Q: The target is the EthD family reductase from Sphingomonas, and the binder is an 86-residue minibinder.
Target: MITVTITYPNVEGATFDWGYYQRVHLPMVGQKLSPFGLTMASVFRGVDTAGGGKPQFIAMCLLTFADEQSGRNAMESEGAGELGKDVAKFTNIQPVVQFNKPID
Starting binder: MSEISVEEFSEIMDEIVKELKKILKEKGVEASDDDIQTQIYVPPKDKDYYMFIFNIYKDDKVILKAFVLIDKKGKVHKPKIYINLN

Backbone model:
């Protein structure tokens, strides 16, 4: 199993269209990445920090794939490129993409 | 698995969200897109559908949870909706 995190840093002037993200982008994620073994996509809205400050990320998306190679193939696919172009339609934030594995 | 377009899929999602908000509004609760958390689950053995899980929050508690199966042709199978307003 591998989890790809896509995080949207809470920069000054950031905008994020949640309606578009949930109705358009997220289903597109399912359509474009399921051929590569995507098993789950979870989306989280940033609330605050433990110290009570503004969240570091406005949004986070966790993409779970069956194995590491599947996740890497998915993120290099033409479909991932299309998803990348769609980002501008819901946010002005440059997302950060990171690959993660479970701790034994 | 791409039998429906992205546009058709988004229309289905919009109708589902609208229905969930309507159910809550009929019970006296107003919800916005900011109150909704969504997950997609794609079962490994079945390529014909997606399961969407919607959680609607009020005061950091889940007040509605919906499990919605949407097949690749865009058919929405009867949702399972759980409401907790207490």
What follows is computed, structures and outcomes alike: it comes from a structure prediction model, and no experiment has checked it. The first mutant carries D34→S/I40→V. In the starting design, D34 sits in a loop with a salt bridge and a backbone hydrogen bond to the target's R45. I40, on the first strand, lies against L26 and pairs backbone to backbone with A41. Will the target be bound less tightly after D34→S/I40→V?

A: No, about equally tightly, by prediction, so the starting design remains the running best. S34 loses the salt bridge but keeps the backbone hydrogen bond to R45 and now rests on the target's W18. V40 still covers L26 and keeps its pairing with A41. Losses and gains may roughly cancel, though the pair can't show what either substitution does alone.

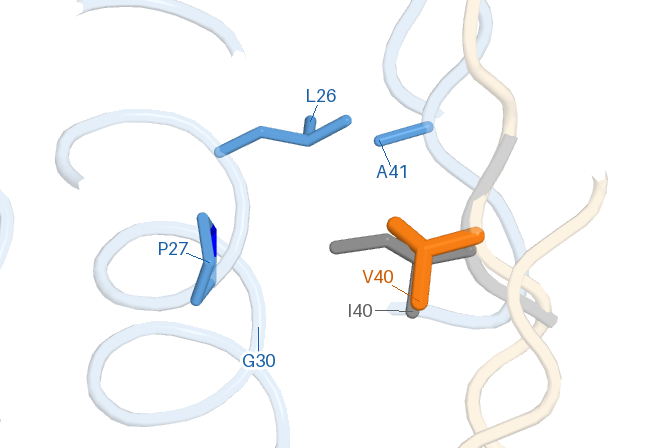
Close-up of I40→V, with the old side chain gray, the new one orange, and target residues L26, P27, G30 and A41 blue. The close-ups each come from a single predicted structure, whose polar contacts are dashed; the description keeps to bonds found in a majority of the models.

Q: Next is D34→K alone, at the same loop position, where the aspartate pairs with R45. Weaker or stronger: the binder with D34→K?

A: Stronger, by prediction, and K34 is carried forward in the new running best. The salt bridge to R45 is gone, but the backbone hydrogen bond stays and the lysine lies along W18. D33 next door also reaches W18, and T38 gains backbone pairing with V43, while F52 loses its contact with P27. A likely reason is that lysine's long, partly greasy chain covers the tryptophan better than a short serine or aspartate can.

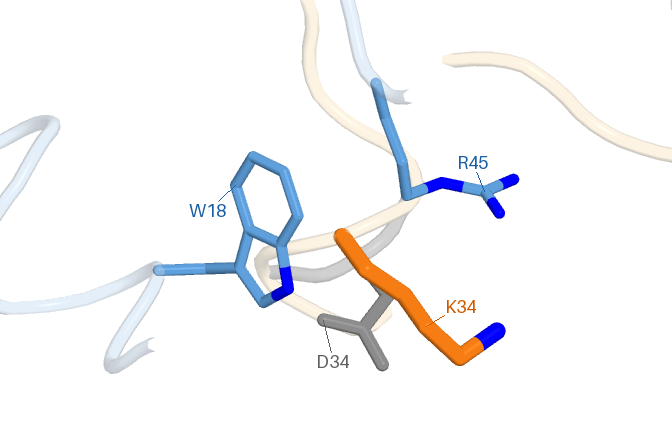
Close-up of D34→K with target residues W18 and R45.

Q: Now V42→Y, on the first strand. V42 nestles against the target's S34 and T39, and its backbone pairs with T39. What happens to affinity for the target when V42→Y is introduced into the binder?

A: Predicted affinity falls sharply, and the running best is unchanged. The model can't place this mutant on the target with any confidence, so there are no new contacts to read. Tyrosine is far bulkier than valine, and there may be no room for it here.

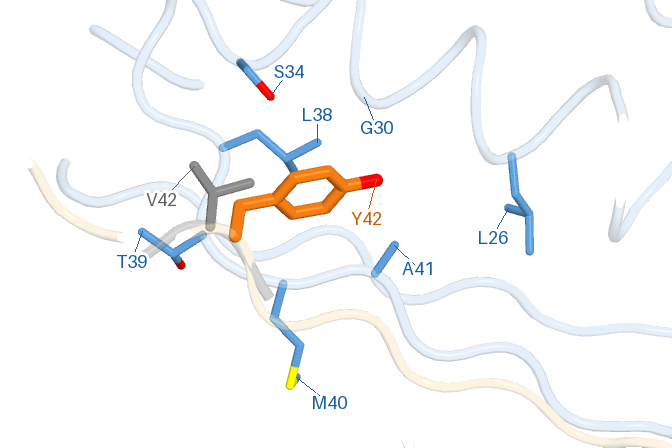
Close-up of V42→Y with target residues L26, G30, S34, L38, T39, M40 and A41.

Q: Take D33→S, in the loop. D33 forms a salt bridge with the target's R23, touches W18 and G19, and makes a backbone hydrogen bond to Q22. Will the target be bound less tightly after D33→S?

A: Yes, much less tightly, according to the model, so D33 stays. Again the binder has no reliable placement. Serine is polar but uncharged, so the probable cost is the attraction to R23.

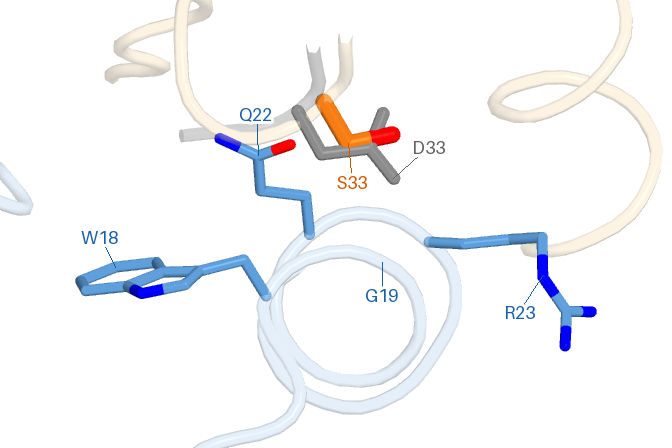
Close-up of D33→S with target residues W18, G19, Q22 and R23.

Q: The next mutant changes two neighbors on the first helix, M13→K/D14→K. M13 covers the target's R23 and P27, and D14 forms a salt bridge with R23. Weaker or stronger: the binder with M13→K/D14→K?

A: Weaker by a wide margin, by prediction, and neither substitution is kept. No trustworthy pose emerges. Two new positive charges beside the positive R23 should repel it, though the pair doesn't show which lysine does more harm.

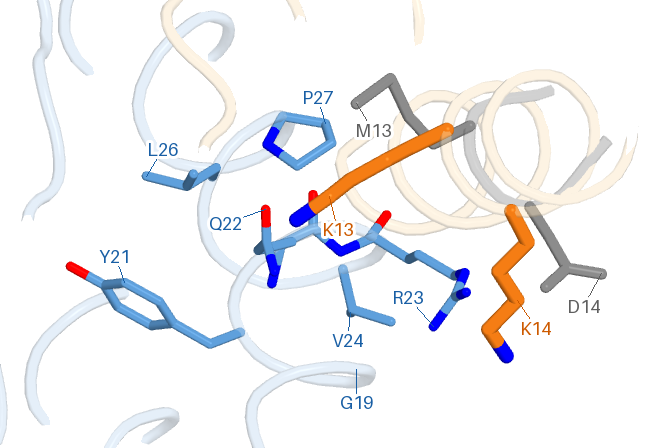
Close-up of M13→K/D14→K, laid onto the earlier design's pose, with target residues G19, Y21, Q22, R23, V24, L26 and P27.

Q: Back to the loop with D33→F, which puts an aromatic ring where the aspartate meets R23, W18 and G19. What happens to affinity for the target when D33→F is introduced into the binder?

A: It is predicted to drop steeply, and D33 stays. The model loses its grip on the pose, as it does with serine here. Phenylalanine is large and serine small, but both lack the negative charge, which is the simplest explanation for both results.

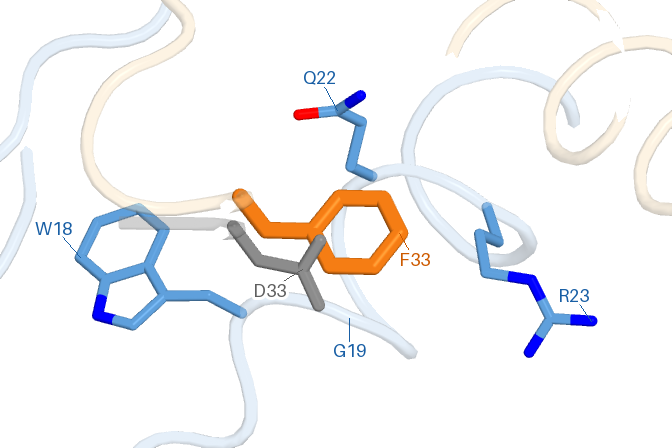
Close-up of D33→F with target residues W18, G19, Q22 and R23.

Q: D14→E keeps the charge on the first helix but lengthens the side chain. D14 touches R23 and forms a salt bridge with it. Will the target be bound less tightly after D14→E?

A: No, about equally tightly, by prediction, and the running best keeps D14. E14 makes the same contact and the same salt bridge with R23. The extra length seems to matter little where the charge still reaches its partner.

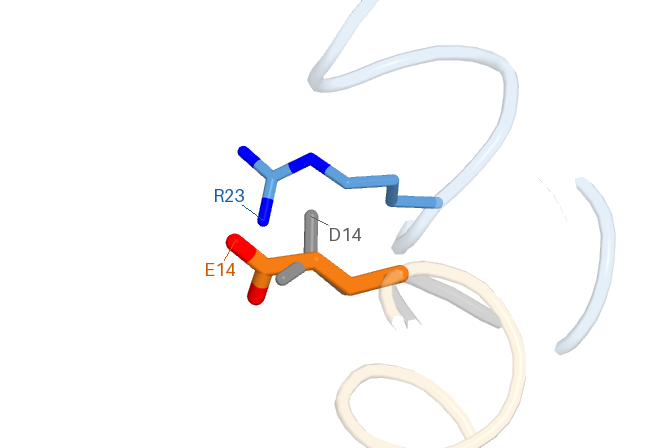
Close-up of D14→E with target residue R23.

Q: One helical turn further along is K18→D. K18 has no steady contact with the target. Weaker or stronger: the binder with K18→D?

A: Stronger, by prediction, and D18 joins K34 in the new running best. D18 forms a salt bridge with R23. Elsewhere, S10 gains a hydrogen bond to the backbone of R23, and K72 gains one to the target's S34. Replacing a positive charge with a negative one near R23 probably accounts for much of the gain.

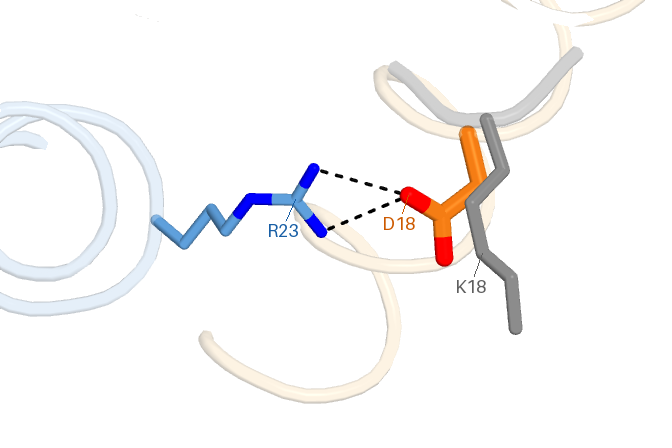
Close-up of K18→D with target residue R23.

Q: T38→I is on the first strand. The threonine's side chain hydrogen-bonds to Q22 and sits against L26, and its backbone pairs with V43. What happens to affinity for the target when T38→I is introduced into the binder?

A: Predicted affinity falls, and T38 stays. I38 still covers L26 and now touches Q22 as well, with a hydrogen bond to Q22 from its backbone. The side-chain hydrogen bond and the pairing with V43 are lost, as are the S10 and K72 hydrogen bonds. Isoleucine adds grease but can't hydrogen-bond through its side chain, which may be what costs it here.

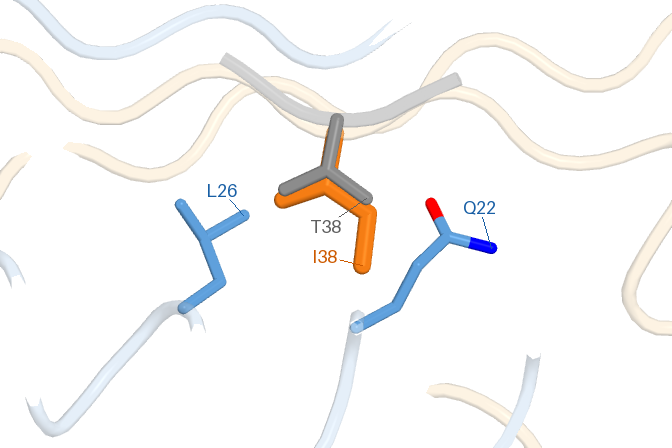
Close-up of T38→I with target residues Q22 and L26.

Q: Two residues earlier on that strand is I36→S. I36 meets the target through a backbone hydrogen bond to Q22. Will the target be bound less tightly after I36→S?

A: Yes, far less tightly, the model predicts, so I36 stays. The mutant can't be positioned with confidence. The contacts don't explain this: serine has the same backbone, and the isoleucine side chain has no listed contact with the target.

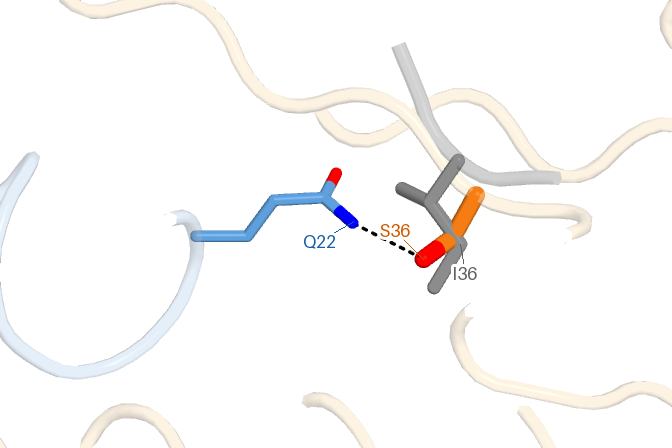
Close-up of I36→S with target residue Q22.

Q: V42→Y comes up again, now in the binder with K34 and D18. Here V42 rests on S34 and L38 and pairs through its backbone with T39. Weaker or stronger: the binder with V42→Y?

A: Much weaker, by prediction, and V42 remains. The improved background doesn't rescue the tyrosine, and the pose is again unreliable. Excess bulk is still the likeliest problem.

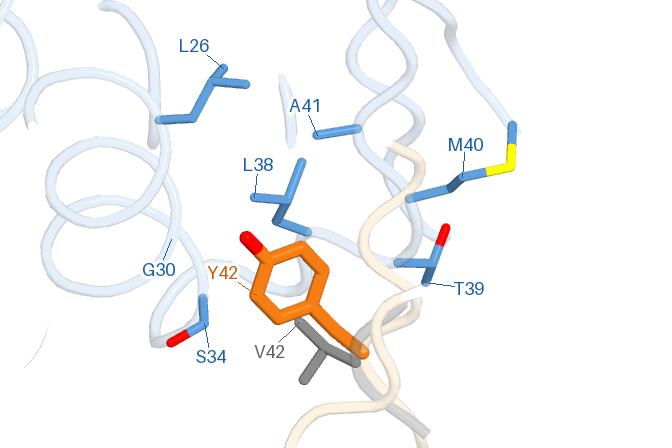
Close-up of V42→Y in the later background, with target residues L26, G30, S34, L38, T39, M40 and A41.

Q: Q39→W is also on the first strand. Q39 touches the target's S42 and hydrogen-bonds to it. What happens to affinity for the target when Q39→W is introduced into the binder?

A: A large drop is predicted, and Q39 stays. No dependable pose is left to compare. A big, mostly greasy tryptophan is probably a poor match for the small, polar S42.

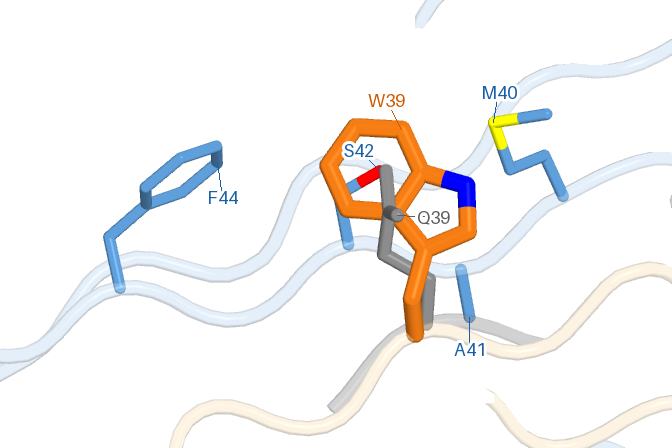
Close-up of Q39→W with target residues M40, A41, S42 and F44.

Q: The next mutant combines K21→F on the first helix with F52→L on the second strand. K21 puts a positive charge close to the target's R23, and F52 only grazes P27. Will the target be bound less tightly after K21→F/F52→L?

A: No, far more tightly, by prediction, and both substitutions enter the running best. F21 makes only slight contact with R23, and L52 has no steady contact. Around them, V6 reaches Q31, S10 reaches P27 and V17 reaches Q22, while S10 leaves V24, I40 leaves A41's side, and I36 loses its hydrogen bond to Q22. Removing the like charge near R23 may help, but nothing here separates the two substitutions.

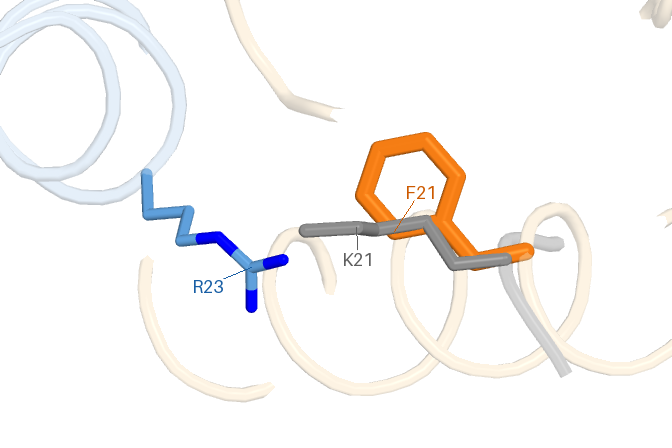
Close-up of K21→F with target residue R23.

Q: D35→I/V42→I is next. D35, in the loop, just brushes the target's R45. V42 sits against S34 and pairs through its backbone with T39. Weaker or stronger: the binder with D35→I/V42→I?

A: Far weaker, by prediction, so both original residues stay. The model finds no pose it trusts. Isoleucine is bulkier than valine, which would fit the tyrosine results at 42, but the change at D35 could equally be to blame.

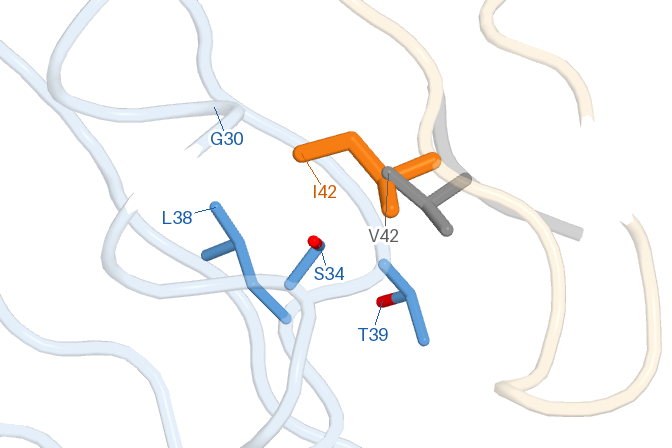
Close-up of V42→I with target residues G30, S34, L38 and T39.

Q: Y50→F, on the second strand, removes a single hydroxyl. Y50 lies over the target's G30 and hydrogen-bonds to S34. What happens to affinity for the target when Y50→F is introduced into the binder?

A: Predicted affinity falls by a wide margin, and Y50 stays. F50 touches G30, Q31 and S34, but the hydrogen bond is gone. On the helix, V6 loses Q31, and S10 loses both P27 and its hydrogen bond to R23's backbone. The ring alone seems not to be enough without the hydroxyl's polar link to S34.

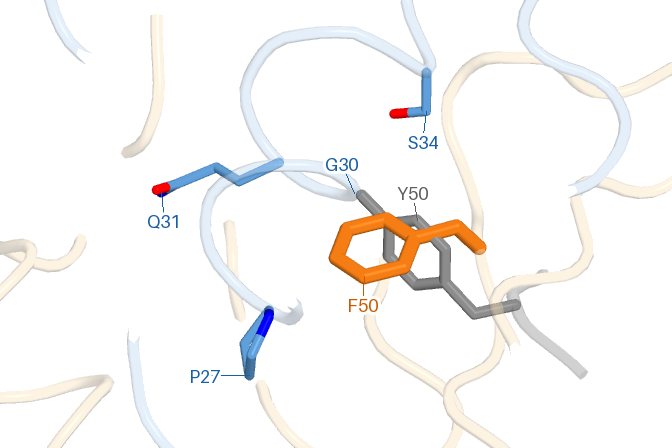
Close-up of Y50→F with target residues P27, G30, Q31 and S34.

Q: I40→V now stands alone, on the first strand. I40 covers L26 and pairs backbone to backbone with A41. Will the target be bound less tightly after I40→V?

A: Yes, less tightly, by prediction, and I40 stays. V40 keeps both contacts, but S10 loses P27, and V17 and D33 lose Q22. Valine is one carbon smaller, so it may fill the space beside L26 less well.

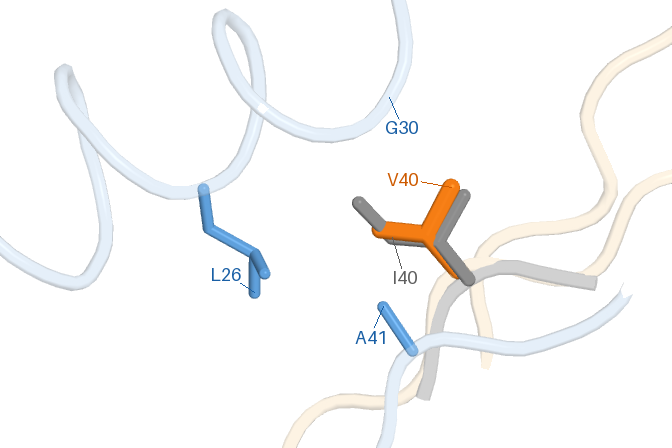
Close-up of I40→V with target residues L26, G30 and A41.

Q: Y50→Q/F54→L changes two residues on the second strand. Y50 has its contact with G30 and its hydrogen bond to S34, while F54 only skims Q22. Weaker or stronger: the binder with Y50→Q/F54→L?

A: Weaker, by prediction, and neither substitution is kept. Q50 hydrogen-bonds to both Q31 and S34 but no longer covers G30, and L54 has no steady contact. F9 gains Q31 and I36 a backbone hydrogen bond to Q22, while V17 and D33 lose Q22, and D33 also loses packing against R23. Glutamine offers polarity without an aromatic ring, which may be part of the cost, though F54→L could contribute.

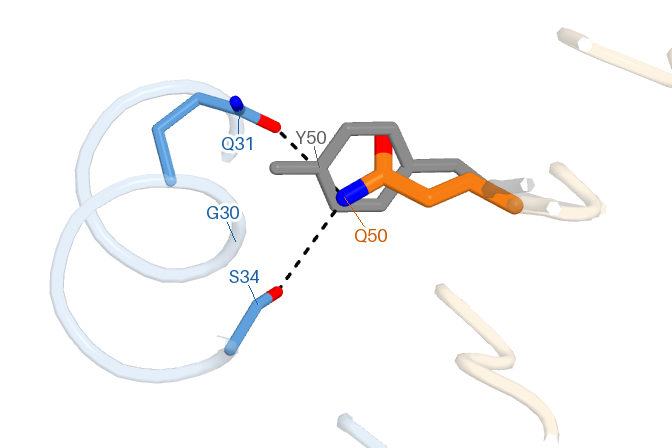
Close-up of Y50→Q with target residues G30, Q31 and S34.

Q: D14→S/I53→V pairs a helix change with one on the second strand. D14 holds its salt bridge with R23, and I53 has no steady contact with the target. What happens to affinity for the target when D14→S/I53→V is introduced into the binder?

A: It is predicted to hold about steady, so the running best is unchanged. S14 scarcely meets R23, and V53, like I53, makes no steady contact. Q37 gains a hydrogen bond to S42, and K72 loses its own to S34. D18 and D33 still offer negative charge to R23, which may soften the loss of D14.

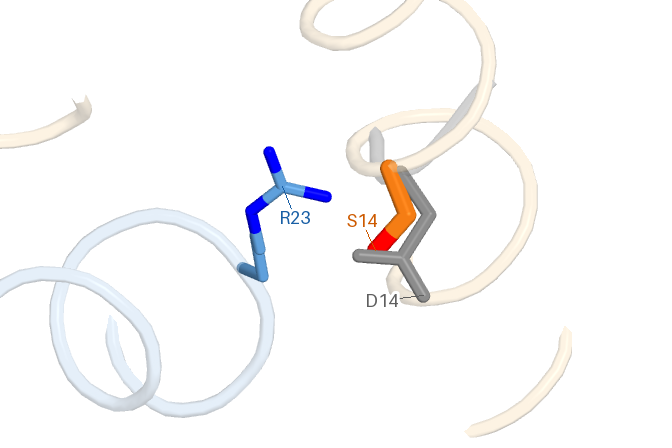
Close-up of D14→S with target residue R23.

Q: Then M13→H, on the first helix. M13 spans the target's R23 and P27. Will the target be bound less tightly after M13→H?

A: Yes, much less tightly, by prediction, and M13 stays. H13 still touches P27 but not R23. V6 gains K32, while V17 loses Q22 and K72 loses S34. Histidine is more polar and less flexible than methionine, so it is probably a poorer cover for this surface.

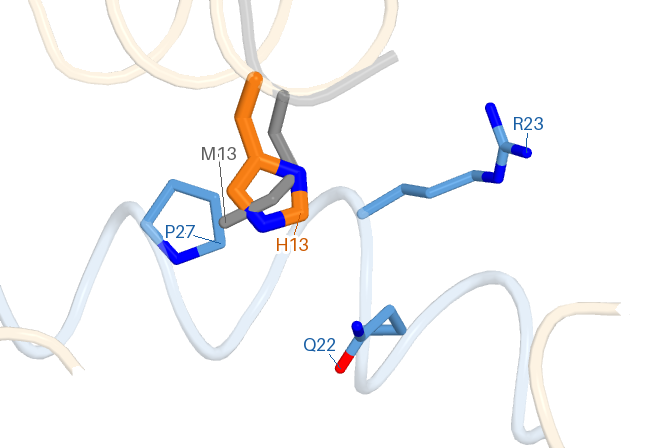
Close-up of M13→H with target residues Q22, R23 and P27.

Q: Which binder comes out best overall?

A: The one carrying D34→K, K18→D and K21→F/F52→L, predicted to bind far more strongly than the starting design.
Final binder: MSEISVEEFSEIMDEIVDELFKILKEKGVEASDKDIQTQIYVPPKDKDYYMLIFNIYKDDKVILKAFVLIDKKGKVHKPKIYINLN

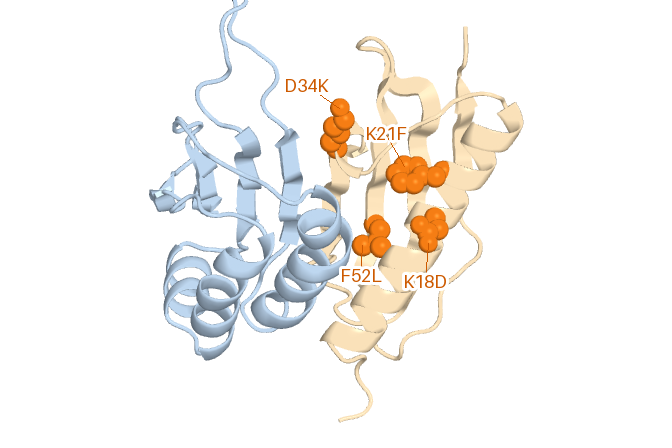
The whole final complex, with the target pale blue, the binder pale orange, and the side chains that differ from the start shown as orange spheres.

Q: What does this target want from a binder?

A: The predictions favor negative charge around the target's R23. D33 looks essential, since neither serine nor phenylalanine replaces it, and D18 improves on lysine. Position 14 is more forgiving: glutamate matches aspartate, and serine holds level when paired with I53→V. Added positive charge near R23 is best avoided. M13 should stay a flexible, greasy cover for R23 and P27.

In the loop, lysine at 34 suits W18 better than aspartate does. Along the first strand, the predictions favor T38 for its mix of polar and greasy contact, Q39 opposite S42, and a compact valine at 42, where tyrosine fails twice. I40 does better than valine on its own, although valine paired with D34→S came out level in the starting design. I36 also looks worth keeping, for reasons the contacts don't reveal.

On the second strand, Y50 appears to need both its ring and its hydroxyl, over G30 and S34. Phenylalanine at 21 with leucine at 52 is a favorable pair, but which one matters remains open, as does the role of D35.